Designing a minibinder against a bacterial HEPN domain protein

The site on this bacterial HEPN domain-containing protein posed a mixed chemical problem: hydrophobic side chains lay among charged ones, on helices bordered by loops. Covering such a surface means displacing water without stranding polar groups or forcing like charges together. All structures and changes in binding described here came from computation, not measurement.

Target sequence: MRAEAERWFRFAEEDLRVAALVFEEQIYTQTCFHAQQAVEKILKGLLVYQERLPPKTHALLYLWEQLSPNPLSDFKEEISLLNLFYAPTRYPDALPGSLPDGYPSKDIAEKALQWATAIYQRAQEYIKRSAIE

Starting binder, 92 residues: DDEEYLSADEFDAIVELVIEAMRELIKEYLGIDDDDDGESAGYYELFLKIIEEQMRAQIRAASDDGVISVEDMAKIIILYLLLVIEYIKSSQ

Modelled complex:
Amino acid sequence: MRAEAERWFRFAEEDLRVAALVFEEQIYTQTCFHAQQAVEKILKGLLVYQERLPPKTHALLYLWEQLSPNPLSDFKEEISLLNLFYAPTRYPDALPGSLPDGYPSKDIAEKALQWATAIYQRAQEYIKRSAIE
Amino acid sequence: DDEEYLSADEFDAIVELVIEAMRELIKEYLGIDDDDDGESAGYYELFLKIIEEQMRAQIRAASDDGVISVEDMAKIIILYLLLVIEYIKSSQ
């Protein structure tokens, strides 16, 4: 259980590193996608840490609602907005994380990266505190 | 063969009207007034900015030579209206 949760957090950290790298390269579609993917993995890792089977879903708010206790209770709005970046099909040929040209703006991508980073840090603080206790 | 099309000026105007309607809907159902500048007021504006950017991008992707079919425009509007409805429900 702890080893599986740690694997989810490692994958989330990888997504955050990718998001930061592609942000510097001005590839904002990939920034937002990987920020969203990081948060999905953080949420699943927290559920596994709480000895819960994470649902097979990409709906961030649904995952967020399952946390009890919820160390991310003050991130509801950010998680709701991040969920918009996983929009797998407004049309049949869209790939997950593939968005039309000209979206998102730098300002939006920067916020997505900042939100995902803050959520990761809070999850790590929660795990560290819980491991001591 | 009688498919209707919208020019760039036409779909730009429709998007602006739709976004304004969405803003008024959110403000009404969440009880936000014009002099509310709290953090929660800031989040709905970010939501609408993301919605507008996504709508315009989807319209560009569905466009051919700067025009979009009425059918494709309607599908995009309905899709994003459903997201606004979910935003309102999740915020109550």
């Amino acid at each position: 259980m702890r080893a599986e949760a740690e694997r989810w957090f490692r994958f989330a950290e990888e997504d955050l590193r990718v998001a930061a790298l592609v942000f510097e390269e001005q590839i904002y579609t990939q920034t937002c996608f990987h920020a969203q993917q990081a948060v999905e993995k953080i949420l699943k890792g927290l559920l596994v840490y709480q000895e819960r089977l994470p649902p097979k879903t990409h709906a961030l708010l649904y995952l967020w609602e399952q946390l009890s206790p919820n160390p991310l209770s003050d991130f509801k709005e950010e998680i709701s907005l991040l969920n918009l970046f996983y929009a797998p099909t407004r049309y049949p040929d869209a790939l997950p994380g593939s968005l039309p040209d000209g979206y998102p703006s730098k300002d939006i991508a920067e916020k997505a990266l900042q939100w995902a980073t803050a959520i990761y840090q809070r999850a790590q603080e929660y795990i560290k505190r819980s491991a001591i206790e | 063969d009688d498919e209707e099309y919208l020019s760039a000026d036409e779909f730009d105007a429709i998007v602006e009207l739709v976004i304004e309607a969405m803003r008024e809907l959110i403000k009404e159902y969440l009880g936000i007034d014009d002099d509310d500048d709290g953090e929660s007021a800031g989040y709905y504006e970010l939501f609408l900015k993301i919605i507008e950017e996504q709508m315009r991008a989807q319209i560009r992707a569905a466009s051919d030579d700067g025009v979009i079919s009425v059918e494709d425009m309607a599908k995009i509007i309905i899709l994003y209206l459903l997201l606004v409805i979910e935003y309102i429900k999740s915020s109550q």

The starting binder relied mainly on its second helix, whose Tyr43, Leu46, Phe47 and Ile50 gathered around target Leu81. Each trial edited the best design so far, called the parent. Below, residues belong to the binder unless assigned to the target.

1. Tyr43 to Phe, Glu53 to Asp and Gln58 to Glu, all in helix 2, sent computed binding sharply down. In the parent, Tyr43 hydrogen-bonded to target Glu78 and Glu53 to target Ser105, while Gln58 had no regular partner. Removing the hydroxyl and shortening the acid may have broken those bonds, but the variant could not be placed reliably, leaving the cause open.

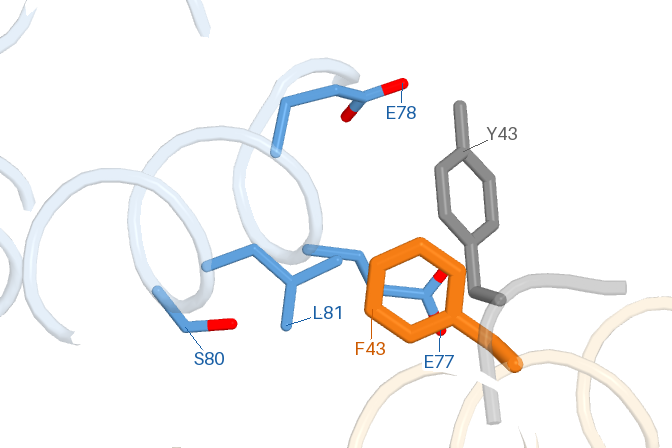
Tyr43 to Phe near target Glu77, Glu78 and Leu81, with the old side chain gray, the new one orange and target residues blue. Only one of the repeated predictions is pictured each time, with dashes for its possible hydrogen bonds; a bond that most other predictions lack is treated as absent in the text.

2. Glu39 to Arg and Glu53 to Gln were predicted to be beneficial, and both were kept. Glu39, in helix 2, had sat near the like charge of target Glu78; arginine formed a salt bridge there and hydrogen-bonded to the backbone of target Asp74. Gln53 preserved the contacts with target Tyr103 and Ser105. Turning repulsion into attraction was the likelier explanation, although neither edit was tested alone.

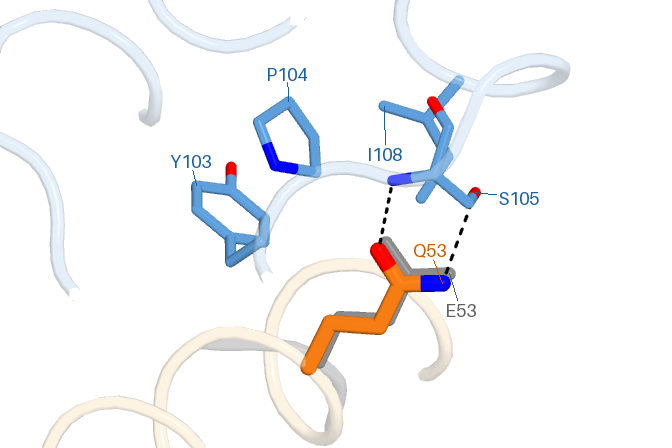
Glu53 to Gln beside target Tyr103, Ser105 and Ile108.

3. With Tyr43 to Gln, Gln53 to Glu and Arg60 to Lys, the design was predicted to bind far more weakly. No dependable model of the complex emerged. The parent's Tyr43 had lain against target Glu77, Glu78 and Leu81, and Arg60 had bonded to the backbone of target Asp101. Losing the ring was a plausible cause, since the starting design had accommodated Glu53.

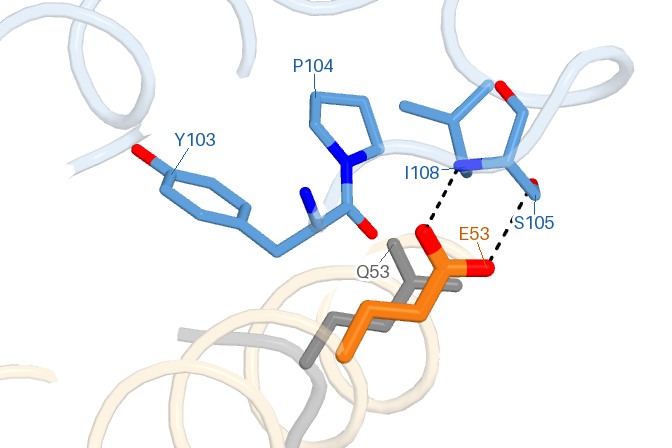
Gln53 to Glu with target Tyr103, Pro104 and Ser105.

4. Tyr43 to Phe, Ser90 to Asp and Ser91 to Met raised computed binding, giving a new parent. Phe43 gave up the hydrogen bond to target Glu78 but retained the ring's packing and reached target Trp115. At the end of helix 3, Asp90 kept a backbone hydrogen bond to target Lys76 and met target Leu61, while Met91 settled against target Glu77, which serine had only grazed. The hydroxyl at 43 thus appeared dispensable, shifting suspicion in trial 1 toward Asp53 or Glu58.

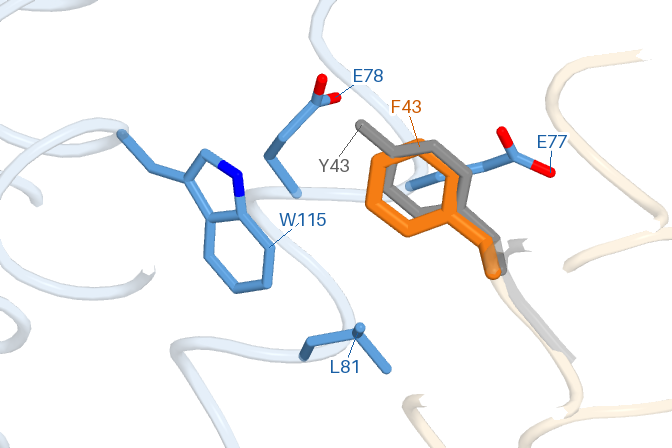
Tyr43 to Phe among target Glu77, Glu78, Leu81 and Trp115.

5. Asp36 to Pro, Gln58 to Leu and Ala62 to Tyr were predicted to be neutral, so the parent stood. Leu58 kept glutamine's contact with target Tyr91 and added target Ala94. Tyr62, further along helix 2, also reached target Tyr91, which alanine had not. Loop position 36 stayed unengaged. The contacts did not explain why the extra packing brought no gain.

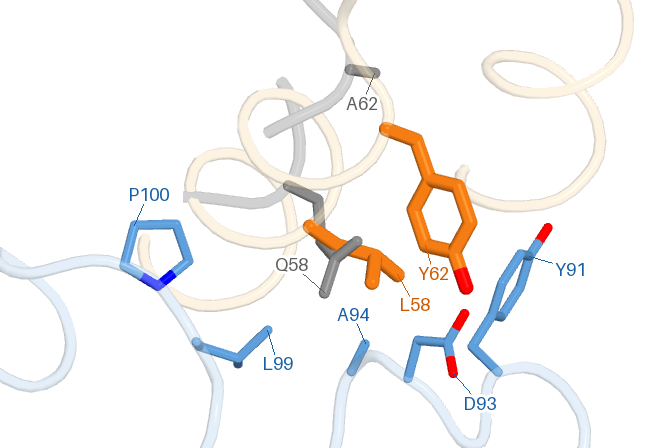
Gln58 to Leu and Ala62 to Tyr near target Tyr91, Ala94 and Leu99.

6. Gln58 to Leu and Ala62 to Tyr, now with Leu79 to Phe, gave a design predicted to bind more tightly, and all three were carried forward. Leu58 contacted target Tyr91 and Leu99, while Tyr62 lay against that tyrosine and hydrogen-bonded to the backbone of target Pro92. In helix 3, Phe79 extended leucine's contact with target Tyr91 to target Ala87 and Arg90. The larger ring may have made the difference from trial 5, though the absence of Pro36 could also have mattered.

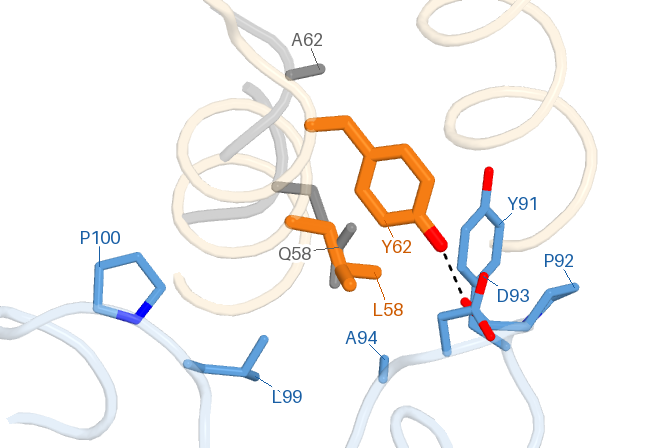
Gln58 to Leu and Ala62 to Tyr beside target Tyr91, Pro92 and Leu99.

7. Phe47 to Val and Lys49 to Ala were predicted to be strongly deleterious. Valine still touched target Leu81 but fell short of target Leu84. Alanine lost both the lysine's salt bridge to target Asp107 and its packing against target Ile108. Helix 2 thereby surrendered hydrophobic coverage and a charge pair at once, and either could have accounted for the drop.

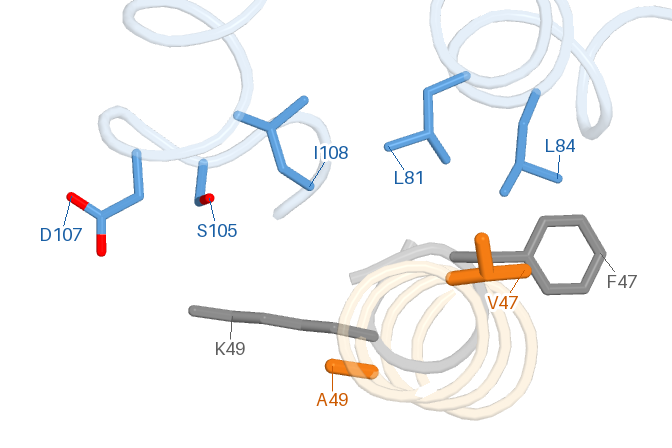
Phe47 to Val and Lys49 to Ala with target Leu81, Leu84, Asp107 and Ile108.

8. After Gln53 to Arg and Lys75 to Arg, computed binding went down steeply. Gln53 had rested on target Tyr103 and hydrogen-bonded to the backbone and side chain of target Ser105; arginine merely brushed them. Position 75, in helix 3, was marginal with either residue. Arginine was probably too long for the close polar fit at 53, and its side chain cannot accept a hydrogen bond.

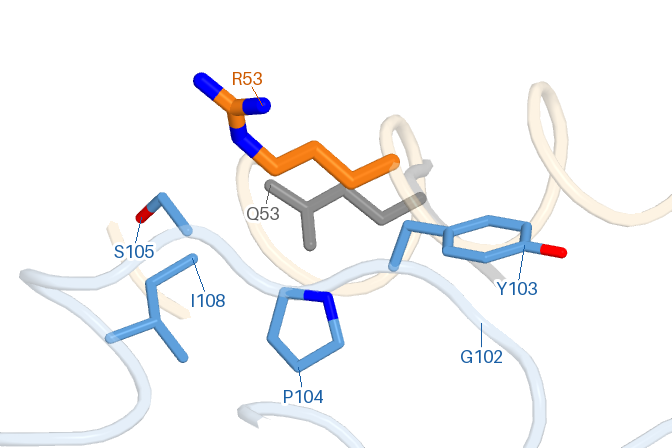
Gln53 to Arg near target Tyr103, Ser105 and Ile108.

9. Arg39 to His with Asp90 to Leu was predicted to bind much more weakly. Histidine, shorter and mostly uncharged, lost arginine's links to target Asp74 and Glu78, whereas Leu90 reproduced aspartate's contacts with target Leu61 and Lys76. Gln53 and Gln54 also lost hydrogen bonds to the target backbone. This pointed toward position 39 without isolating it.

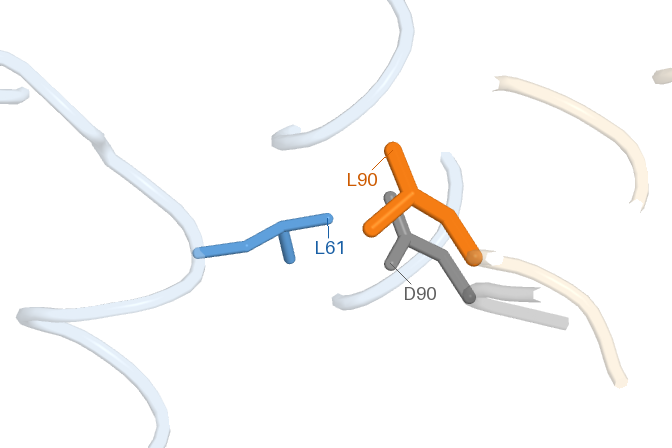
Asp90 to Leu beside target Leu61.

10. Ile50 to Leu, Lys75 to Ala and Phe79 to Leu brought a large fall in computed binding. Ile50 had nestled among target Leu81, Leu84, Phe85 and Ile108, Phe79 had covered target Ala87, Arg90 and Tyr91, and Lys75 had been peripheral. Altered branching at 50 or loss of the ring at 79 might have spoiled the fit, but the variant's placement was too uncertain to tell.

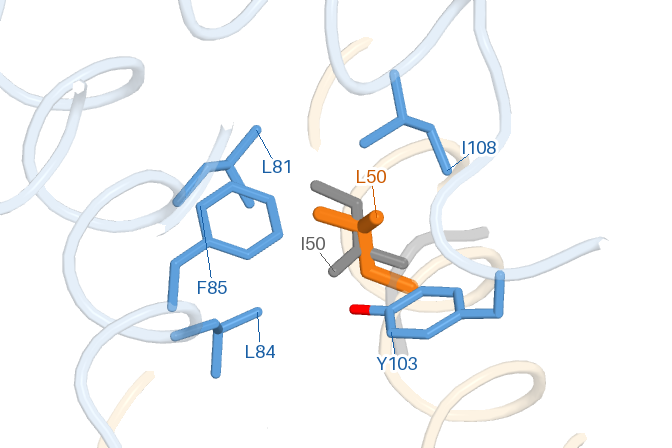
Ile50 to Leu among target Leu81, Leu84, Phe85 and Ile108.

11. Arg60 to Phe and Met91 to Trp were predicted to be highly deleterious. Position 60 only skimmed a target loop before and after, while Trp91 added target Lys76 to methionine's contact with target Glu77. Elsewhere, hydrogen bonds from Ser40 to target Glu77 and from Gln54 to target Tyr103 disappeared. The bulky rings may have shifted helix 2.

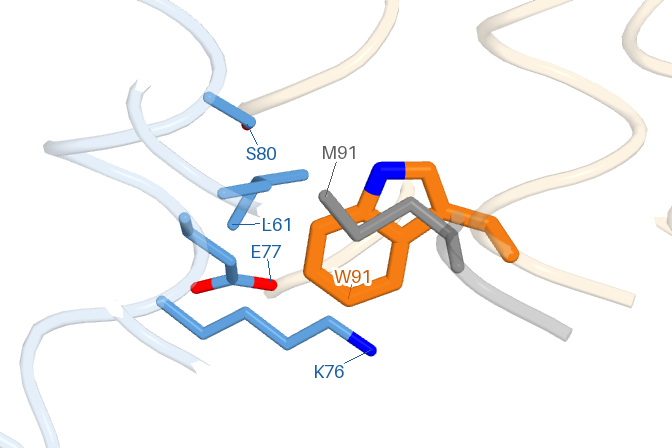
Met91 to Trp near target Lys76, Glu77 and Ser80.

12. With Lys27 to Phe and Asp72 to Glu, computed binding went up, and this design became the parent. In helix 3, Asp72 had scarcely reached target Tyr91; glutamate, one methylene longer, hydrogen-bonded to it. Along the same helix, Leu83 gained contact with target Ala87, and Tyr87 with target Ser80. Position 27, in helix 1, stayed outside the interface, so any contribution from it was presumably indirect.

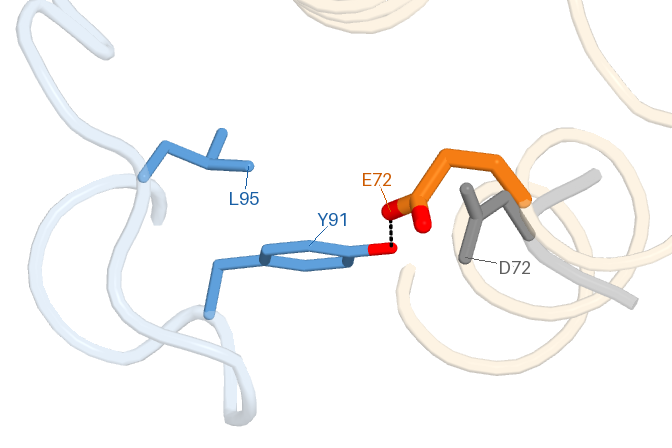
Asp72 to Glu with target Tyr91 and Leu95.

13. Arg39 to Ile and Met91 to Ile lowered computed binding. Arg39 had formed salt bridges with target Glu77 and Glu78, whereas isoleucine simply leaned on the former. Ile91 traded packing against target Lys76 and Glu77 for a backbone hydrogen bond to that lysine and contact with target Ser80. As in trial 9, losing the positive charge at 39 seemed the likelier cost.

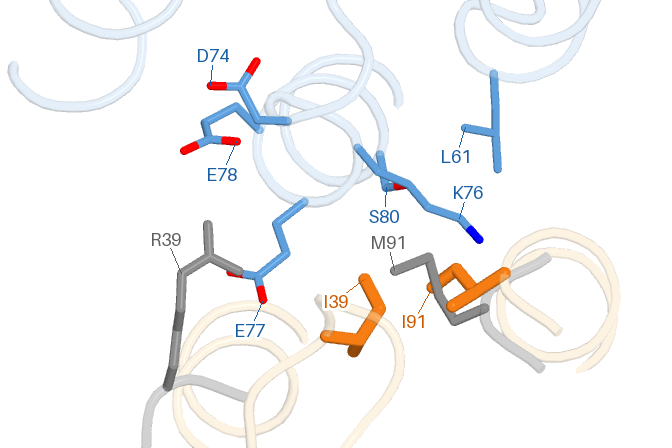
Met91 to Ile and Arg39 to Ile around target Lys76, Glu77, Glu78 and Ser80.

14. Arg60 to Lys and Ile77 to Val left computed binding essentially unchanged and were not retained. Lys60 rested against target Pro100, whereas arginine had grazed target Gly102. Position 77, in helix 3, engaged the target with neither residue. This tolerance suggested that Lys60 had not been the main trouble in trial 3.

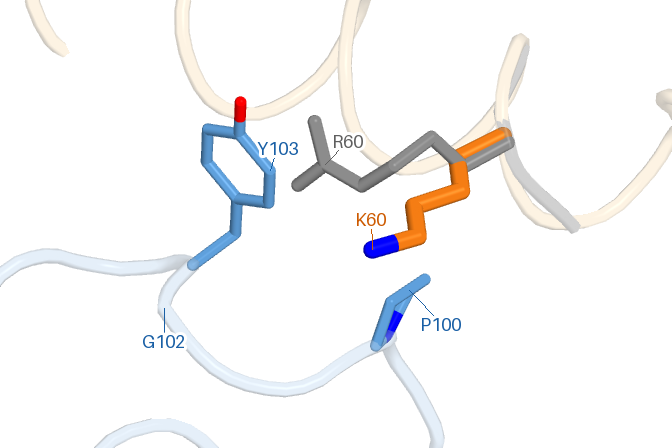
Arg60 to Lys near target Pro100, Gly102 and Tyr103.

15. Phe43 to Leu and Leu58 to Ala produced a design predicted to bind far more weakly. Leu43 kept target Glu77 but lost target Glu78 and Leu81, and Ala58 no longer reached target Tyr91. The hydrogen bond from Glu72 to that tyrosine also vanished. The smaller side chains probably left the interface underfilled at separate points along helix 2.

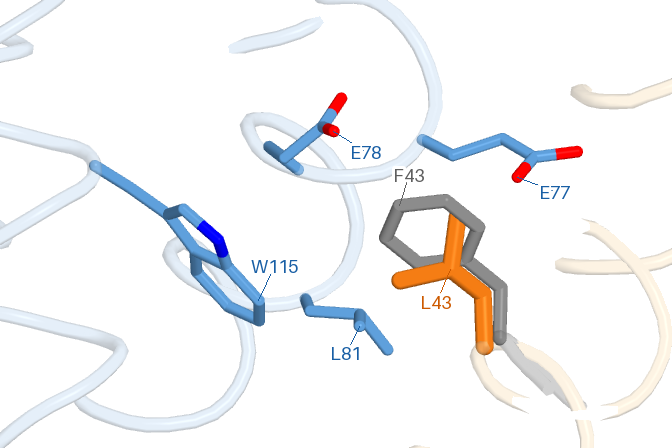
Phe43 to Leu with target Glu77, Glu78, Leu81 and Trp115.

16. Phe47 to Tyr, Leu58 to His and Tyr87 to Phe were predicted to be severely deleterious. Tyr47 still contacted target Leu81 and Leu84, but His58 largely withdrew from target Tyr91, as did Phe87 from target Ser80. The salt bridge from Lys49 to target Asp107 broke too. Placing a hydroxyl among leucines may have carried a desolvation cost, though the three edits could not be separated.

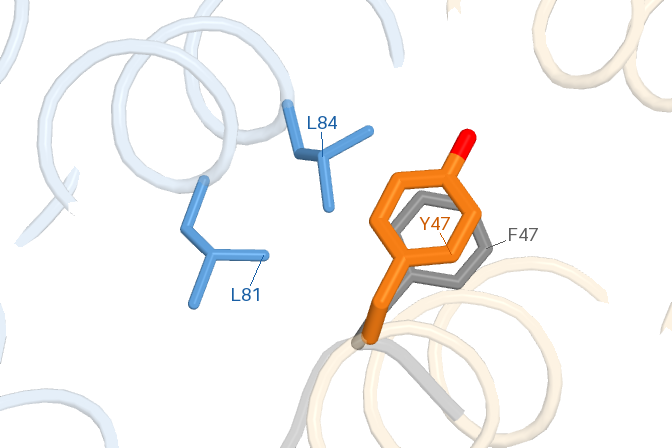
Phe47 to Tyr beside target Leu81 and Leu84.

17. Gln54 to Arg and Glu86 to Arg drove computed binding far down. Arg54 kept glutamine's hydrogen bond to the backbone of target Leu84 and added bonds to the backbones of target Tyr86 and Ala87, while its packing moved from target Pro88 to target Tyr103. In helix 3, the charge reversal at 86 abolished a salt bridge to target Arg90, and Lys49 lost its bridge to target Asp107. The broken charge pairs plausibly outweighed the new hydrogen bonds.

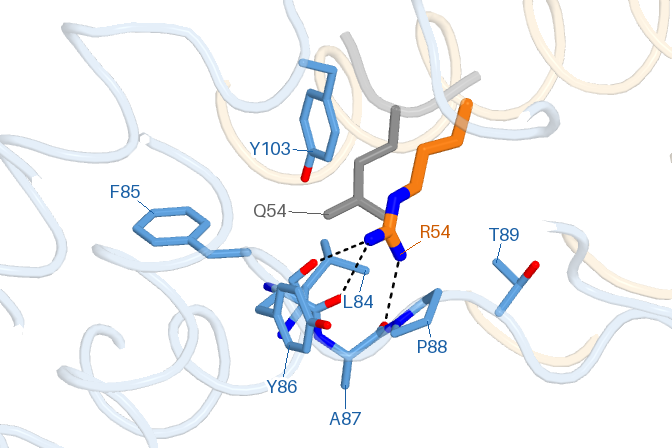
Gln54 to Arg among target Leu84, Tyr86, Ala87, Pro88 and Tyr103.

The best design overall came from trial 12 and was predicted to bind far more tightly than the start, with a confidently modelled interface. It combined the edits of trials 2, 4, 6 and 12: Phe27, Arg39, Phe43, Gln53, Leu58, Tyr62, Glu72, Phe79, Asp90 and Met91.

Final sequence: DDEEYLSADEFDAIVELVIEAMRELIFEYLGIDDDDDGRSAGFYELFLKIIEQQMRALIRAYSDDGVISVEEMAKIIIFYLLLVIEYIKDMQ

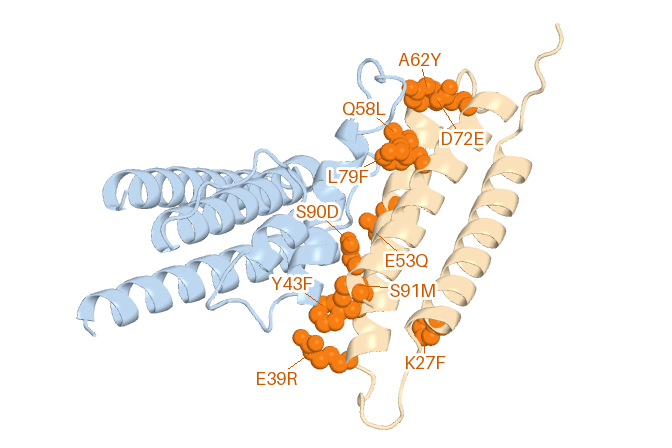
The final complex, with the target pale blue, the binder pale orange and side chains that differ from the start as orange spheres.

Against this target, the predictions favored covering two hydrophobic areas. Phe43, Leu46, Phe47 and Ile50 covered the patch formed by target Leu81, Leu84, Phe85, Ile108 and Trp115, with aromatic rings apparently preferred at 43 and 47. Leu58, Tyr62, Ile76 and Phe79 surrounded target Tyr91, with Glu72 long enough to hydrogen-bond to it.

Around these areas, the predictions favored matched polar groups: Arg39 facing target Glu77 and Glu78, Lys49 facing target Asp107, Glu86 facing target Arg90, and glutamines at 53 and 54 bonding to target Ser105 and the backbone of target Leu84. Because edits came in groups, these single-position preferences remained inferences. The designs predicted to bind more weakly suggested avoiding smaller or more polar residues in the hydrophobic areas, arginine at 53 or 54, bulky rings at 60 and 91 together, and the sacrifice of salt bridges for extra contact elsewhere.